# Side-chain swaps in a nanobody against a DUF982 domain-containing protein

The target was a DUF982 domain-containing protein from the Rhizobium/Agrobacterium group.

Target sequence: MKNVICFPAHRQRIEIKRCAGNLDRLNGEAASRYWREEMRLLAARLSAIGMCEAEVSKQALLFTGAVMEEMQRAYAERAITAE

Starting nanobody, numbered sequentially along the chain: EVQLLESGGGLVQPGGSLRLSCAASGRTFSIVSMGWFRQAPGKGREFVATIYWSKGTAYYGDSVKGRFTISRDNSKNTAYLQMNSLRAEDTAVYYCAAATYPSPNFVSAEVYDYWGQGTQVTVSS

In silico complex, binder last:
């Protein structure tokens, strides 16, 4: 599924990896607060280009899923390397 | 703010089955994953299963893999835990949990921001 976030595809991957890296360095309340702010900023950007609330929510969910997948991939690679 | 309500617990014989439900309400759009932990008397909370909300990818604890299946219905904001081939050691209070941020540490209770009240599952002959 193609993201409708206003970044080109390669910029989208950069943002996914940035968020994954930042979350990996955080835990608990700090991670929750960071993510809430990131989602607030994403929502603001999408709204600014005219996207309605329902579409903004859908894109936020898709982006969240992509970040989760990136974190799991990176975590699995570290576990292999640390052995 | 998210509220979680579990249901479906009860008494069942060994080898039997139960299906737990966890209905989320409130700001459910923030849910990233939902899952279950369980706590037997005198023990700590043990990870049972979790499901990622967007893609439906599921993960299981070793002690329940092959016997339990977690699923979700995004339209109802509800997760389900189908528990088959139940054993005495599955006896515990089962707690639904929801995480509102991505984390690879889904087996750790501290990743989950919201918790249900717990539902008792008792496996006894």
């Amino acid at each position: 599924m193609k993201n409708v976030i206003c970044f080109p595809a390669h910029r989208q991957r950069i943002e996914i990896k940035r968020c994954a890296g930042n979350l990996d360095r955080l835990n608990g309340e700090a991670a929750s607060r960071y993510w809430r702010e990131e989602m607030r900023l994403l929502a603001a950007r999408l709204s600014a280009i005219g996207m309605c609330e329902a579409e903004v929510s859908k894109q936020a969910l898709l982006f969240t899923g992509a970040v989760m997948e990136e974190m799991q991939r990176a975590y699995a690679e570290r576990a292999i390397t640390a052995e | 703010e998210v509220q979680l309500l579990e249901s479906g617990g009860g008494l069942v014989q060994p080898g039997g089955s139960l299906r737990l439900s966890c209905a989320a309400s409130g700001r459910t759009f923030s849910i990233v994953s939902m899952g279950w932990f369980r706590q037997a008397p005198g023990k700590g909370r043990e990870f049972v299963a979790t499901i990622y909300w967007s893609k439906g990818t599921a993960y299981y604890g070793d002690s329940v893999k092959g016997r339990f299946t977690i699923s979700r219905d995004n339209s109802k904001n509800t997760a389900y835990l189908q528990m088959n081939s139940l054993r005495a050691e599955d006896t515990a209070v089962y707690y639904c949990a929801a995480a509102t941020y991505p984390s690879p540490n889904f087996v750790s209770a501290e990743v989950y921001d919201y918790w249900g009240q717990g539902t008792q599952v008792t496996v006894s002959s």

All structures and binding outcomes were computed predictions, and none was measured.

## 1. P104I

Predicted binding after P104I was stronger. In the binder's CDR3 loop, Pro104 had rested against target Met71 and Tyr75, and Ile104 kept both while also reaching Gln72. A branched hydrophobic side chain probably covered this helical surface better than the compact proline ring. Elsewhere, binder Thr100 gained a hydrogen bond to target Ser32 and binder Phe106 met target Met68, although binder Pro102 lost target Val67. This mutant became the parent sequence.

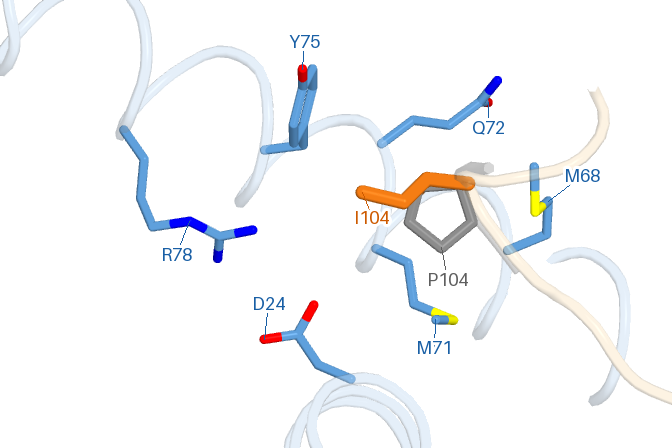
P104I near target Met71, Gln72 and Tyr75, with the old side chain gray, the new one orange and target residues blue. In every panel, a dashed line is a polar contact in that particular model; the description keeps to bonds found in a majority of the models.

## 2. V32Y, S54R, P102A, D113A

All told, the V32Y, S54R, P102A and D113A mutant was predicted to bind far more weakly. It could not be placed reliably on the target. In the parent sequence, binder Pro102 nestled among target Leu23, Trp35, Thr64 and Met68, a largely nonpolar patch that alanine may have underfilled. Binder Val32, Ser54 and Asp113 had touched target Thr64, Leu61 and, lightly, Ser32, respectively, so blame could not be assigned to one swap.

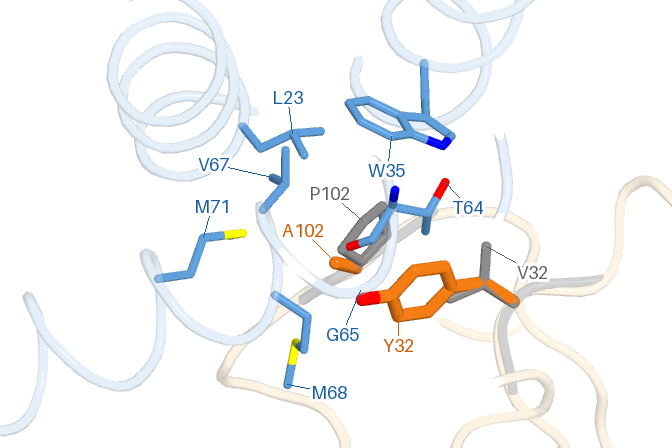
P102A and V32Y laid onto the earlier pose, near target Leu23, Trp35, Thr64 and Met68.

## 3. Y52P, Y59G, P102S, D113S

Together, Y52P, Y59G, P102S and D113S greatly weakened predicted binding. No dependable complex emerged. The CDR2 swaps removed the tyrosines that had leaned on target Met68 (Tyr52) and hydrogen-bonded to target Gln72 (Tyr59). A small polar serine at binder position 102 was plausibly a poor match for the nonpolar patch, though its effect was not isolated.

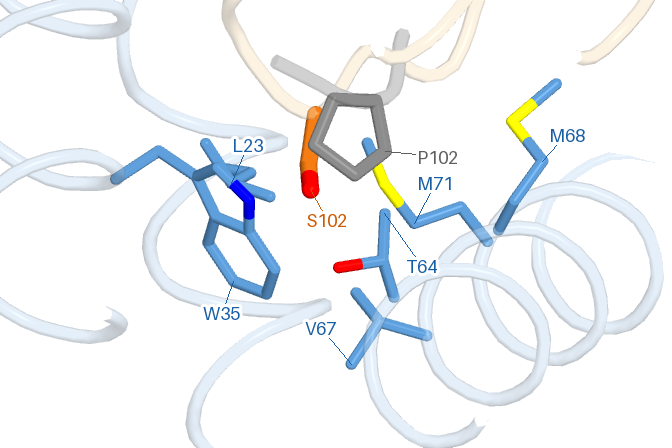
P102S laid onto the earlier pose, near target Leu23, Trp35 and Met68.

## 4. W53N, S54Y, Y59F, Y101I

From what the model showed, W53N, S54Y, Y59F and Y101I likely diminished binding severely. The mutant's position on the target was uncertain. Binder Tyr101 had lain against target Ala31, Ser32 and Trp35 and hydrogen-bonded to the Gly28 backbone, and isoleucine may have lacked the flat face this site favored. The CDR2 swaps also altered the residues beside target Leu61 and removed the hydroxyl that bonded to target Gln72.

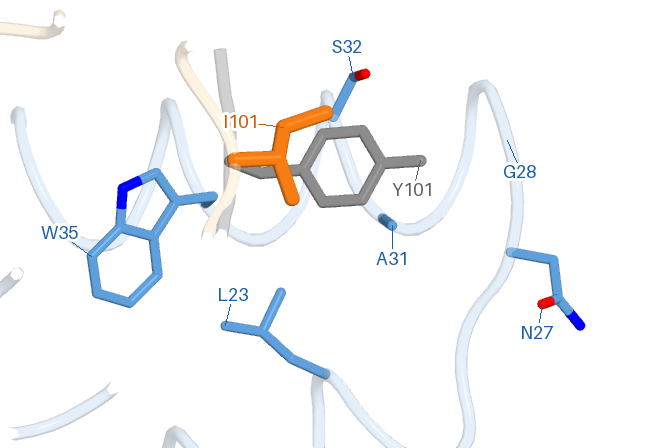
Y101I near target Gly28, Ala31, Ser32 and Trp35.

## 5. S54W, T100Y, P102Y, F106Y

Per the model, S54W, T100Y, P102Y and F106Y probably impaired recognition of the target greatly. No credible binding arrangement was found. Every swap enlarged a binder residue already in contact, including Thr100, which had bonded to target Ser32, and Phe106, which had touched target Met68. Crowding was a possible cause, particularly where tyrosine replaced the enclosed Pro102.

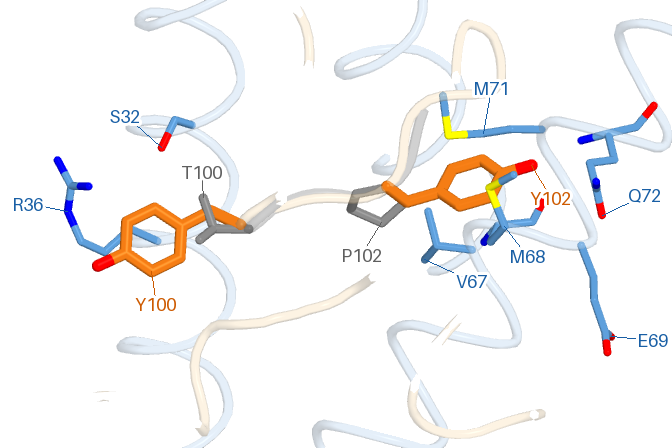
P102Y and T100Y laid onto the earlier pose, near target Ser32, Arg36, Met68 and Met71.

## 6. K55N, P102I, S103Q, D113E

With K55N, P102I, S103Q and D113E, the modelled complex seemed far more loosely bound. Its geometry remained unsettled. Binder Lys55 had formed a salt bridge with target Glu69, which neutral asparagine could not reproduce, while binder Ser103 and Asp113 had only grazed the target. Isoleucine kept position 102 hydrophobic, hinting that proline's shape or backbone restraint mattered, but the accompanying swaps left this unproven.

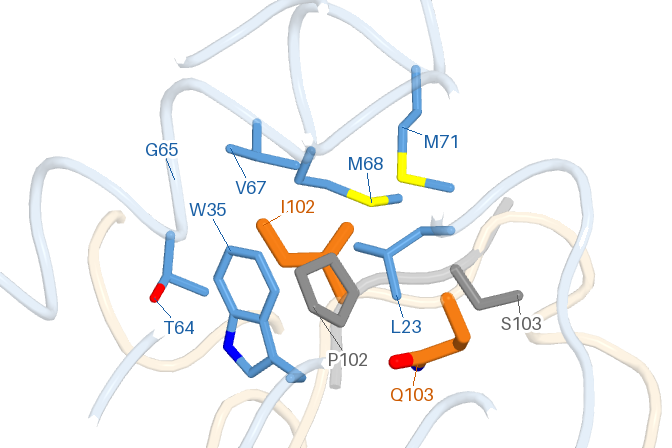
P102I and S103Q laid onto the earlier pose, near target Leu23, Trp35, Met68 and Met71.

## 7. N105R

Predicted binding after N105R was about the same. Binder Asn105 had made no lasting contact, and the longer arginine only brushed target loop residues Leu26 and Asn27. That extra reach apparently added little, and the parent sequence was retained.

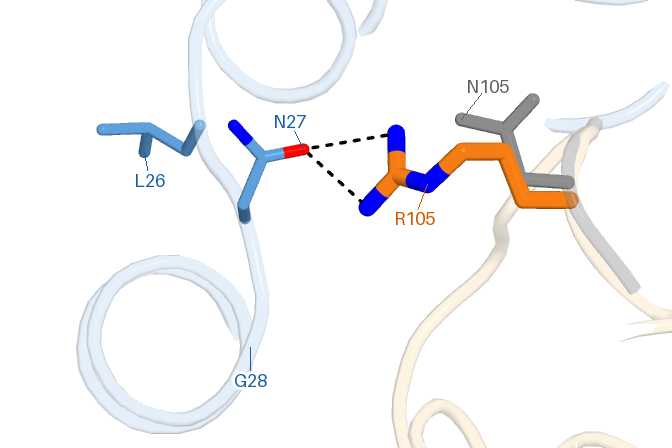
N105R near target Leu26, Asn27 and Gly28.

## 8. Y59D, P102A, I104S, D113K

All told, the Y59D, P102A, I104S and D113K mutant was expected to bind far more weakly. It yielded no trustworthy pose. Shrinking binder Pro102 and Ile104 together probably stripped hydrophobic cover from the target surface spanning Trp35, Met68, Met71 and Tyr75. The mutant also replaced the tyrosine bonded to target Gln72 and reversed the charge beside target Ser32.

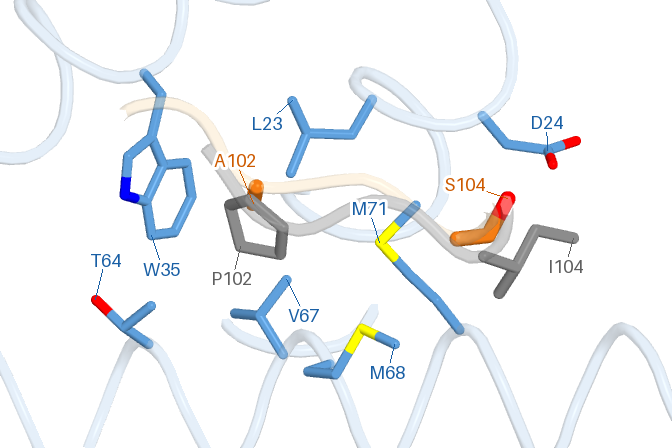
P102A and I104S laid onto the earlier pose, near target Leu23, Trp35, Met68 and Met71.

## 9. I104F

I104F weakened predicted binding. Binder Phe104 still met target Gln72 and Tyr75 but lost Met71, and binder Phe106 came away from target Met68. A new hydrogen bond from binder Asp113 to target Ser32 did not compensate. The broad, rigid ring probably fitted this site less closely than isoleucine, which was kept.

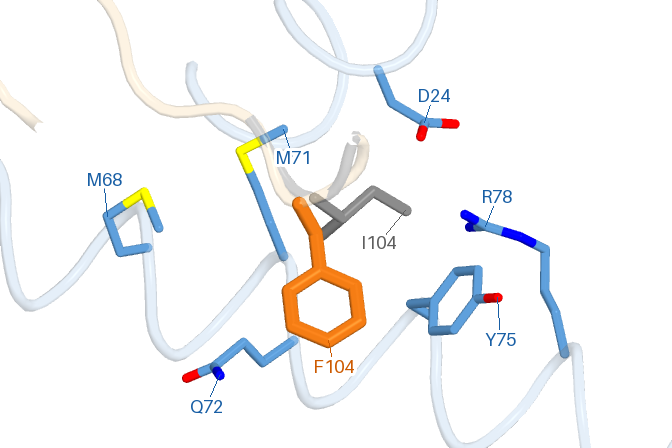
I104F near target Met68, Met71, Gln72 and Tyr75.

## 10. Y59R, T100I, S103R, I104V

From what the model showed, Y59R, T100I, S103R and I104V likely diminished binding. Binder Arg59 and Ile100 lost the hydrogen bonds to target Gln72 and Ser32, respectively. The shorter Val104 kept target Tyr75 and bonded to Gln72 through its backbone, but no longer reached Met71. These losses apparently outweighed a new bond from binder Arg103 to the target Leu26 backbone and a contact between binder Val32 and target Met68.

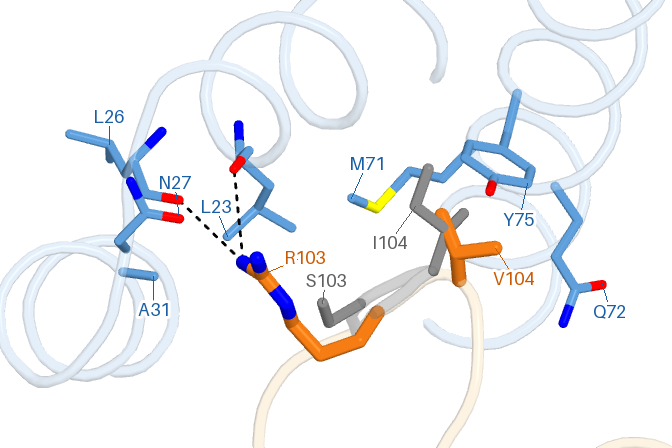
I104V and S103R near target Leu26, Met71, Gln72 and Tyr75.

## 11. V32Y, Y101F, N105R, D113P

Per the model, V32Y, Y101F, N105R and D113P probably enhanced recognition of the target greatly. In CDR1, the larger Tyr32 kept target Thr64 and added Met68. Binder Phe101 gave up the hydroxyl bond to target Gly28 but added Leu23 to its contacts, consistent with a nonpolar site. Binder Pro113 settled against target Gly28 and Ser32.

Binder Arg105 now formed a salt bridge with target Asp24 and hydrogen bonds to Asn27 and the backbone of Leu23, Asp24 and Leu26. Because N105R alone had changed little, these contacts probably depended on the other swaps. Binder Glu110 also gained a backbone bond to target Gly28, while the CDR2 contacts with target Leu61 and Glu69 disappeared. All four swaps entered the parent sequence, with no single one established as the cause.

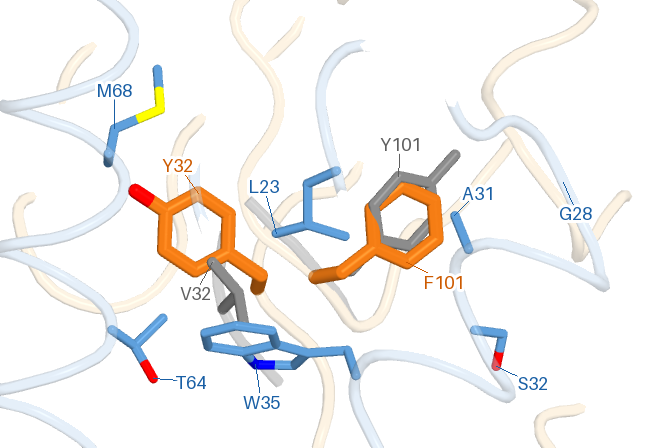
Y101F and V32Y near target Leu23, Trp35, Thr64 and Met68.

## 12. S33F, Y52I, K55G, V107R

With S33F, Y52I, K55G and V107R, the modelled complex seemed more tightly bound. Binder Phe33 reached target Met68, which serine had not, while Ile52 gave up the tyrosine's contact there. The new ring may have offered the methionine a better-placed partner. Binder positions 55 and 107 made no persistent contact before or after. Binder Phe106 took up target Met68 as Ile104 left it, and binder Pro113 gained target Glu29. The whole set was carried forward.

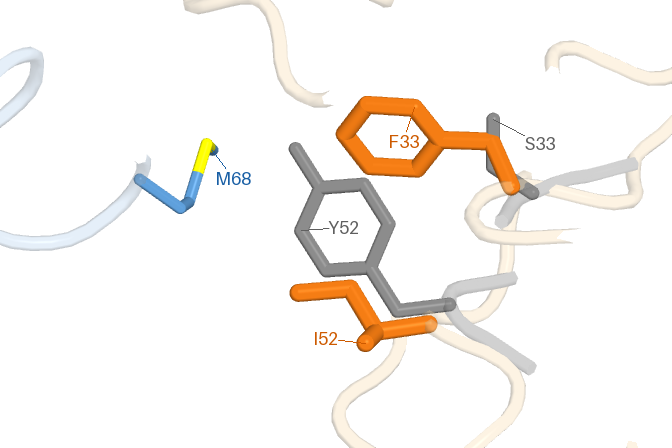
S33F and Y52I near target Met68.

## 13. F33L, Y59V, S103P, V111I

Predicted binding after F33L, Y59V, S103P and V111I was far weaker. The model could not position this mutant with confidence. The binder lost a ring that contacted target Met68 and the hydroxyl bonded to target Gln72. A proline directly after Pro102 may also have distorted CDR3. Binder Val111 had bonded to target Gly28 through its backbone, which isoleucine could in principle still do.

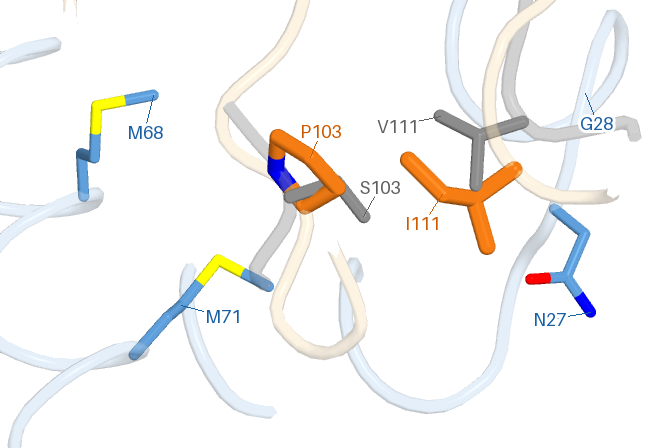
S103P and V111I near target Asn27, Gly28, Met68 and Met71.

## 14. R27E, E110T, V111N, P113A

All told, the R27E, E110T, V111N and P113A mutant was predicted to bind about as well as the parent sequence. Binder Glu27 removed a like-charge approach to target Arg36 but made no contact itself, and binder Asn111 hydrogen-bonded to target Asn27 and the Gly28 backbone. Against this, binder Thr110 lost its backbone bond to target Gly28, Ala113 lost contact altogether, and Glu1 lost a salt bridge to target Arg36. Gains and losses seemingly cancelled, and the swaps were not kept.

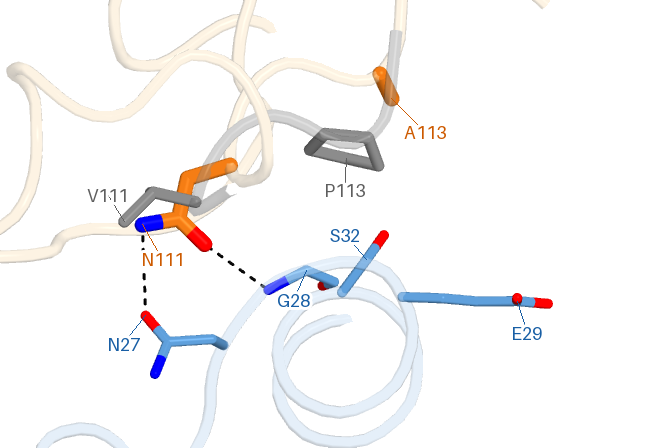
V111N and P113A near target Asn27, Gly28, Glu29 and Ser32.

## 15. F101D

F101D sharply weakened predicted binding. This swap alone left the binder without a reliable pose. Its Phe101 had covered target Leu23, Ala31, Ser32 and Trp35. Aspartate probably left that surface unfilled while introducing a charge that would be costly to bury.

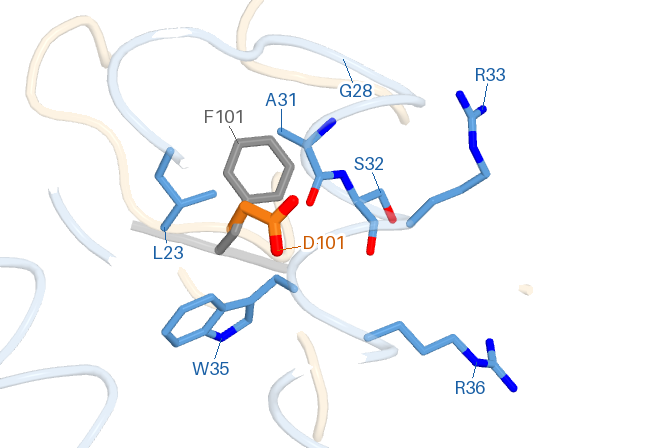
F101D laid onto the earlier pose, near target Leu23, Ala31, Ser32 and Trp35.

## 16. Y32I, F33Y, F101Y, R105N

From what the model showed, Y32I, F33Y, F101Y and R105N likely diminished binding substantially. Binder Ile32 and Tyr33 kept their predecessors' partners, but Tyr101 lost target Leu23, and Asn105 lost the salt bridge and hydrogen bonds around target Asp24. The backbone bonds from binder Glu110 and Val111 to target Gly28 also vanished. This suggested that binder Phe101 and Arg105 had helped seat CDR3 against the target loop, although neither reversal was tested alone.

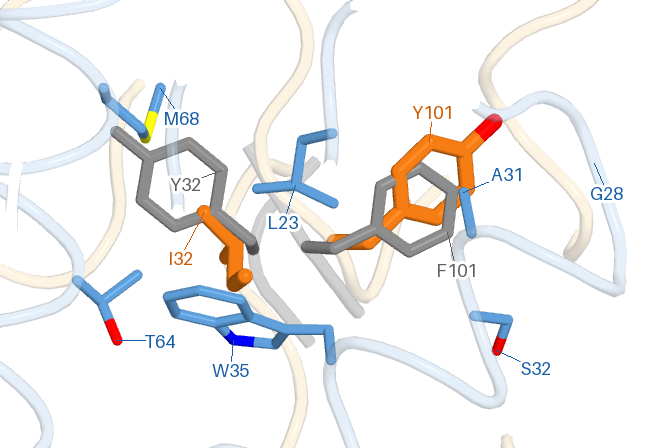
F101Y and Y32I near target Leu23, Trp35, Thr64 and Met68.

## 17. Y59H

Per the model, Y59H probably left recognition of the target intact. Binder His59 did not maintain the hydrogen bond to target Gln72, and binder Pro113 lost target Glu29. Both contacts therefore appeared dispensable in this background. The parent sequence was retained.

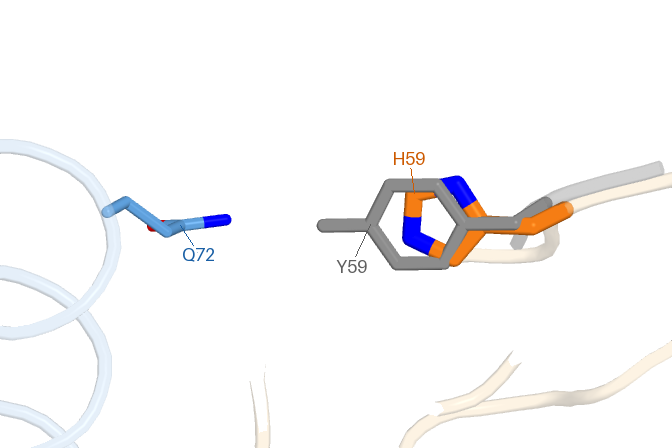
Y59H near target Gln72.

## The resulting design

Mutant 12 was the best overall, with a confidently modelled interface and far stronger predicted binding than the starting nanobody. It carried V32Y, S33F, Y52I, K55G, Y101F, P104I, N105R, V107R and D113P.

Final sequence: EVQLLESGGGLVQPGGSLRLSCAASGRTFSIYFMGWFRQAPGKGREFVATIIWSGGTAYYGDSVKGRFTISRDNSKNTAYLQMNSLRAEDTAVYYCAAATFPSIRFRSAEVYPYWGQGTQVTVSS

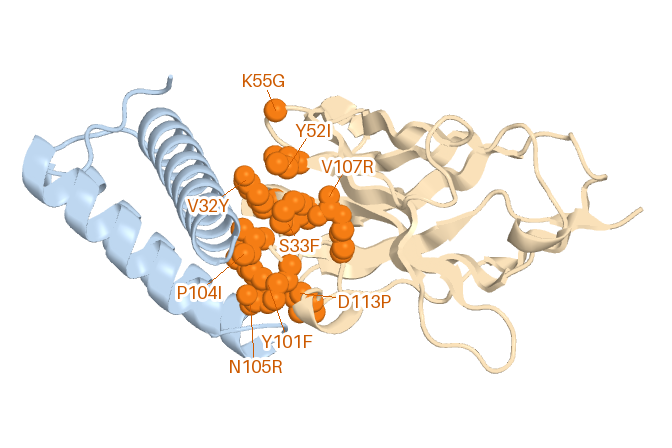
The whole final complex, with the target pale blue, the binder pale orange and side chains differing from the start as orange spheres.

## What the predictions favored

The predictions favored a hydrophobic CDR3 laid across the target's helices. Binder position 101 suited an uncharged aromatic ring against target Leu23, Ala31, Ser32 and Trp35, with phenylalanine in the best design. Position 104 preferred isoleucine to proline or phenylalanine near target Gln72 and Tyr75. Pro102 occupied the patch between target Trp35 and Met68, and every mutant replacing it fared far worse, though always alongside other swaps.

Around this core, the best design set aromatic residues at binder positions 32, 33 and 106 against target Met68, and Thr100 bonded to target Ser32. Binder Arg105 engaged target Asp24 and the adjoining loop, but only in a suitable background, while the backbone of positions 110 and 111 held target Gly28. The binder's Lys55 salt bridge and Tyr59 hydrogen bond appeared expendable. The predictions argued against an acidic residue at binder position 101, a bulky ring at 104 and, less conclusively, any replacement of Pro102.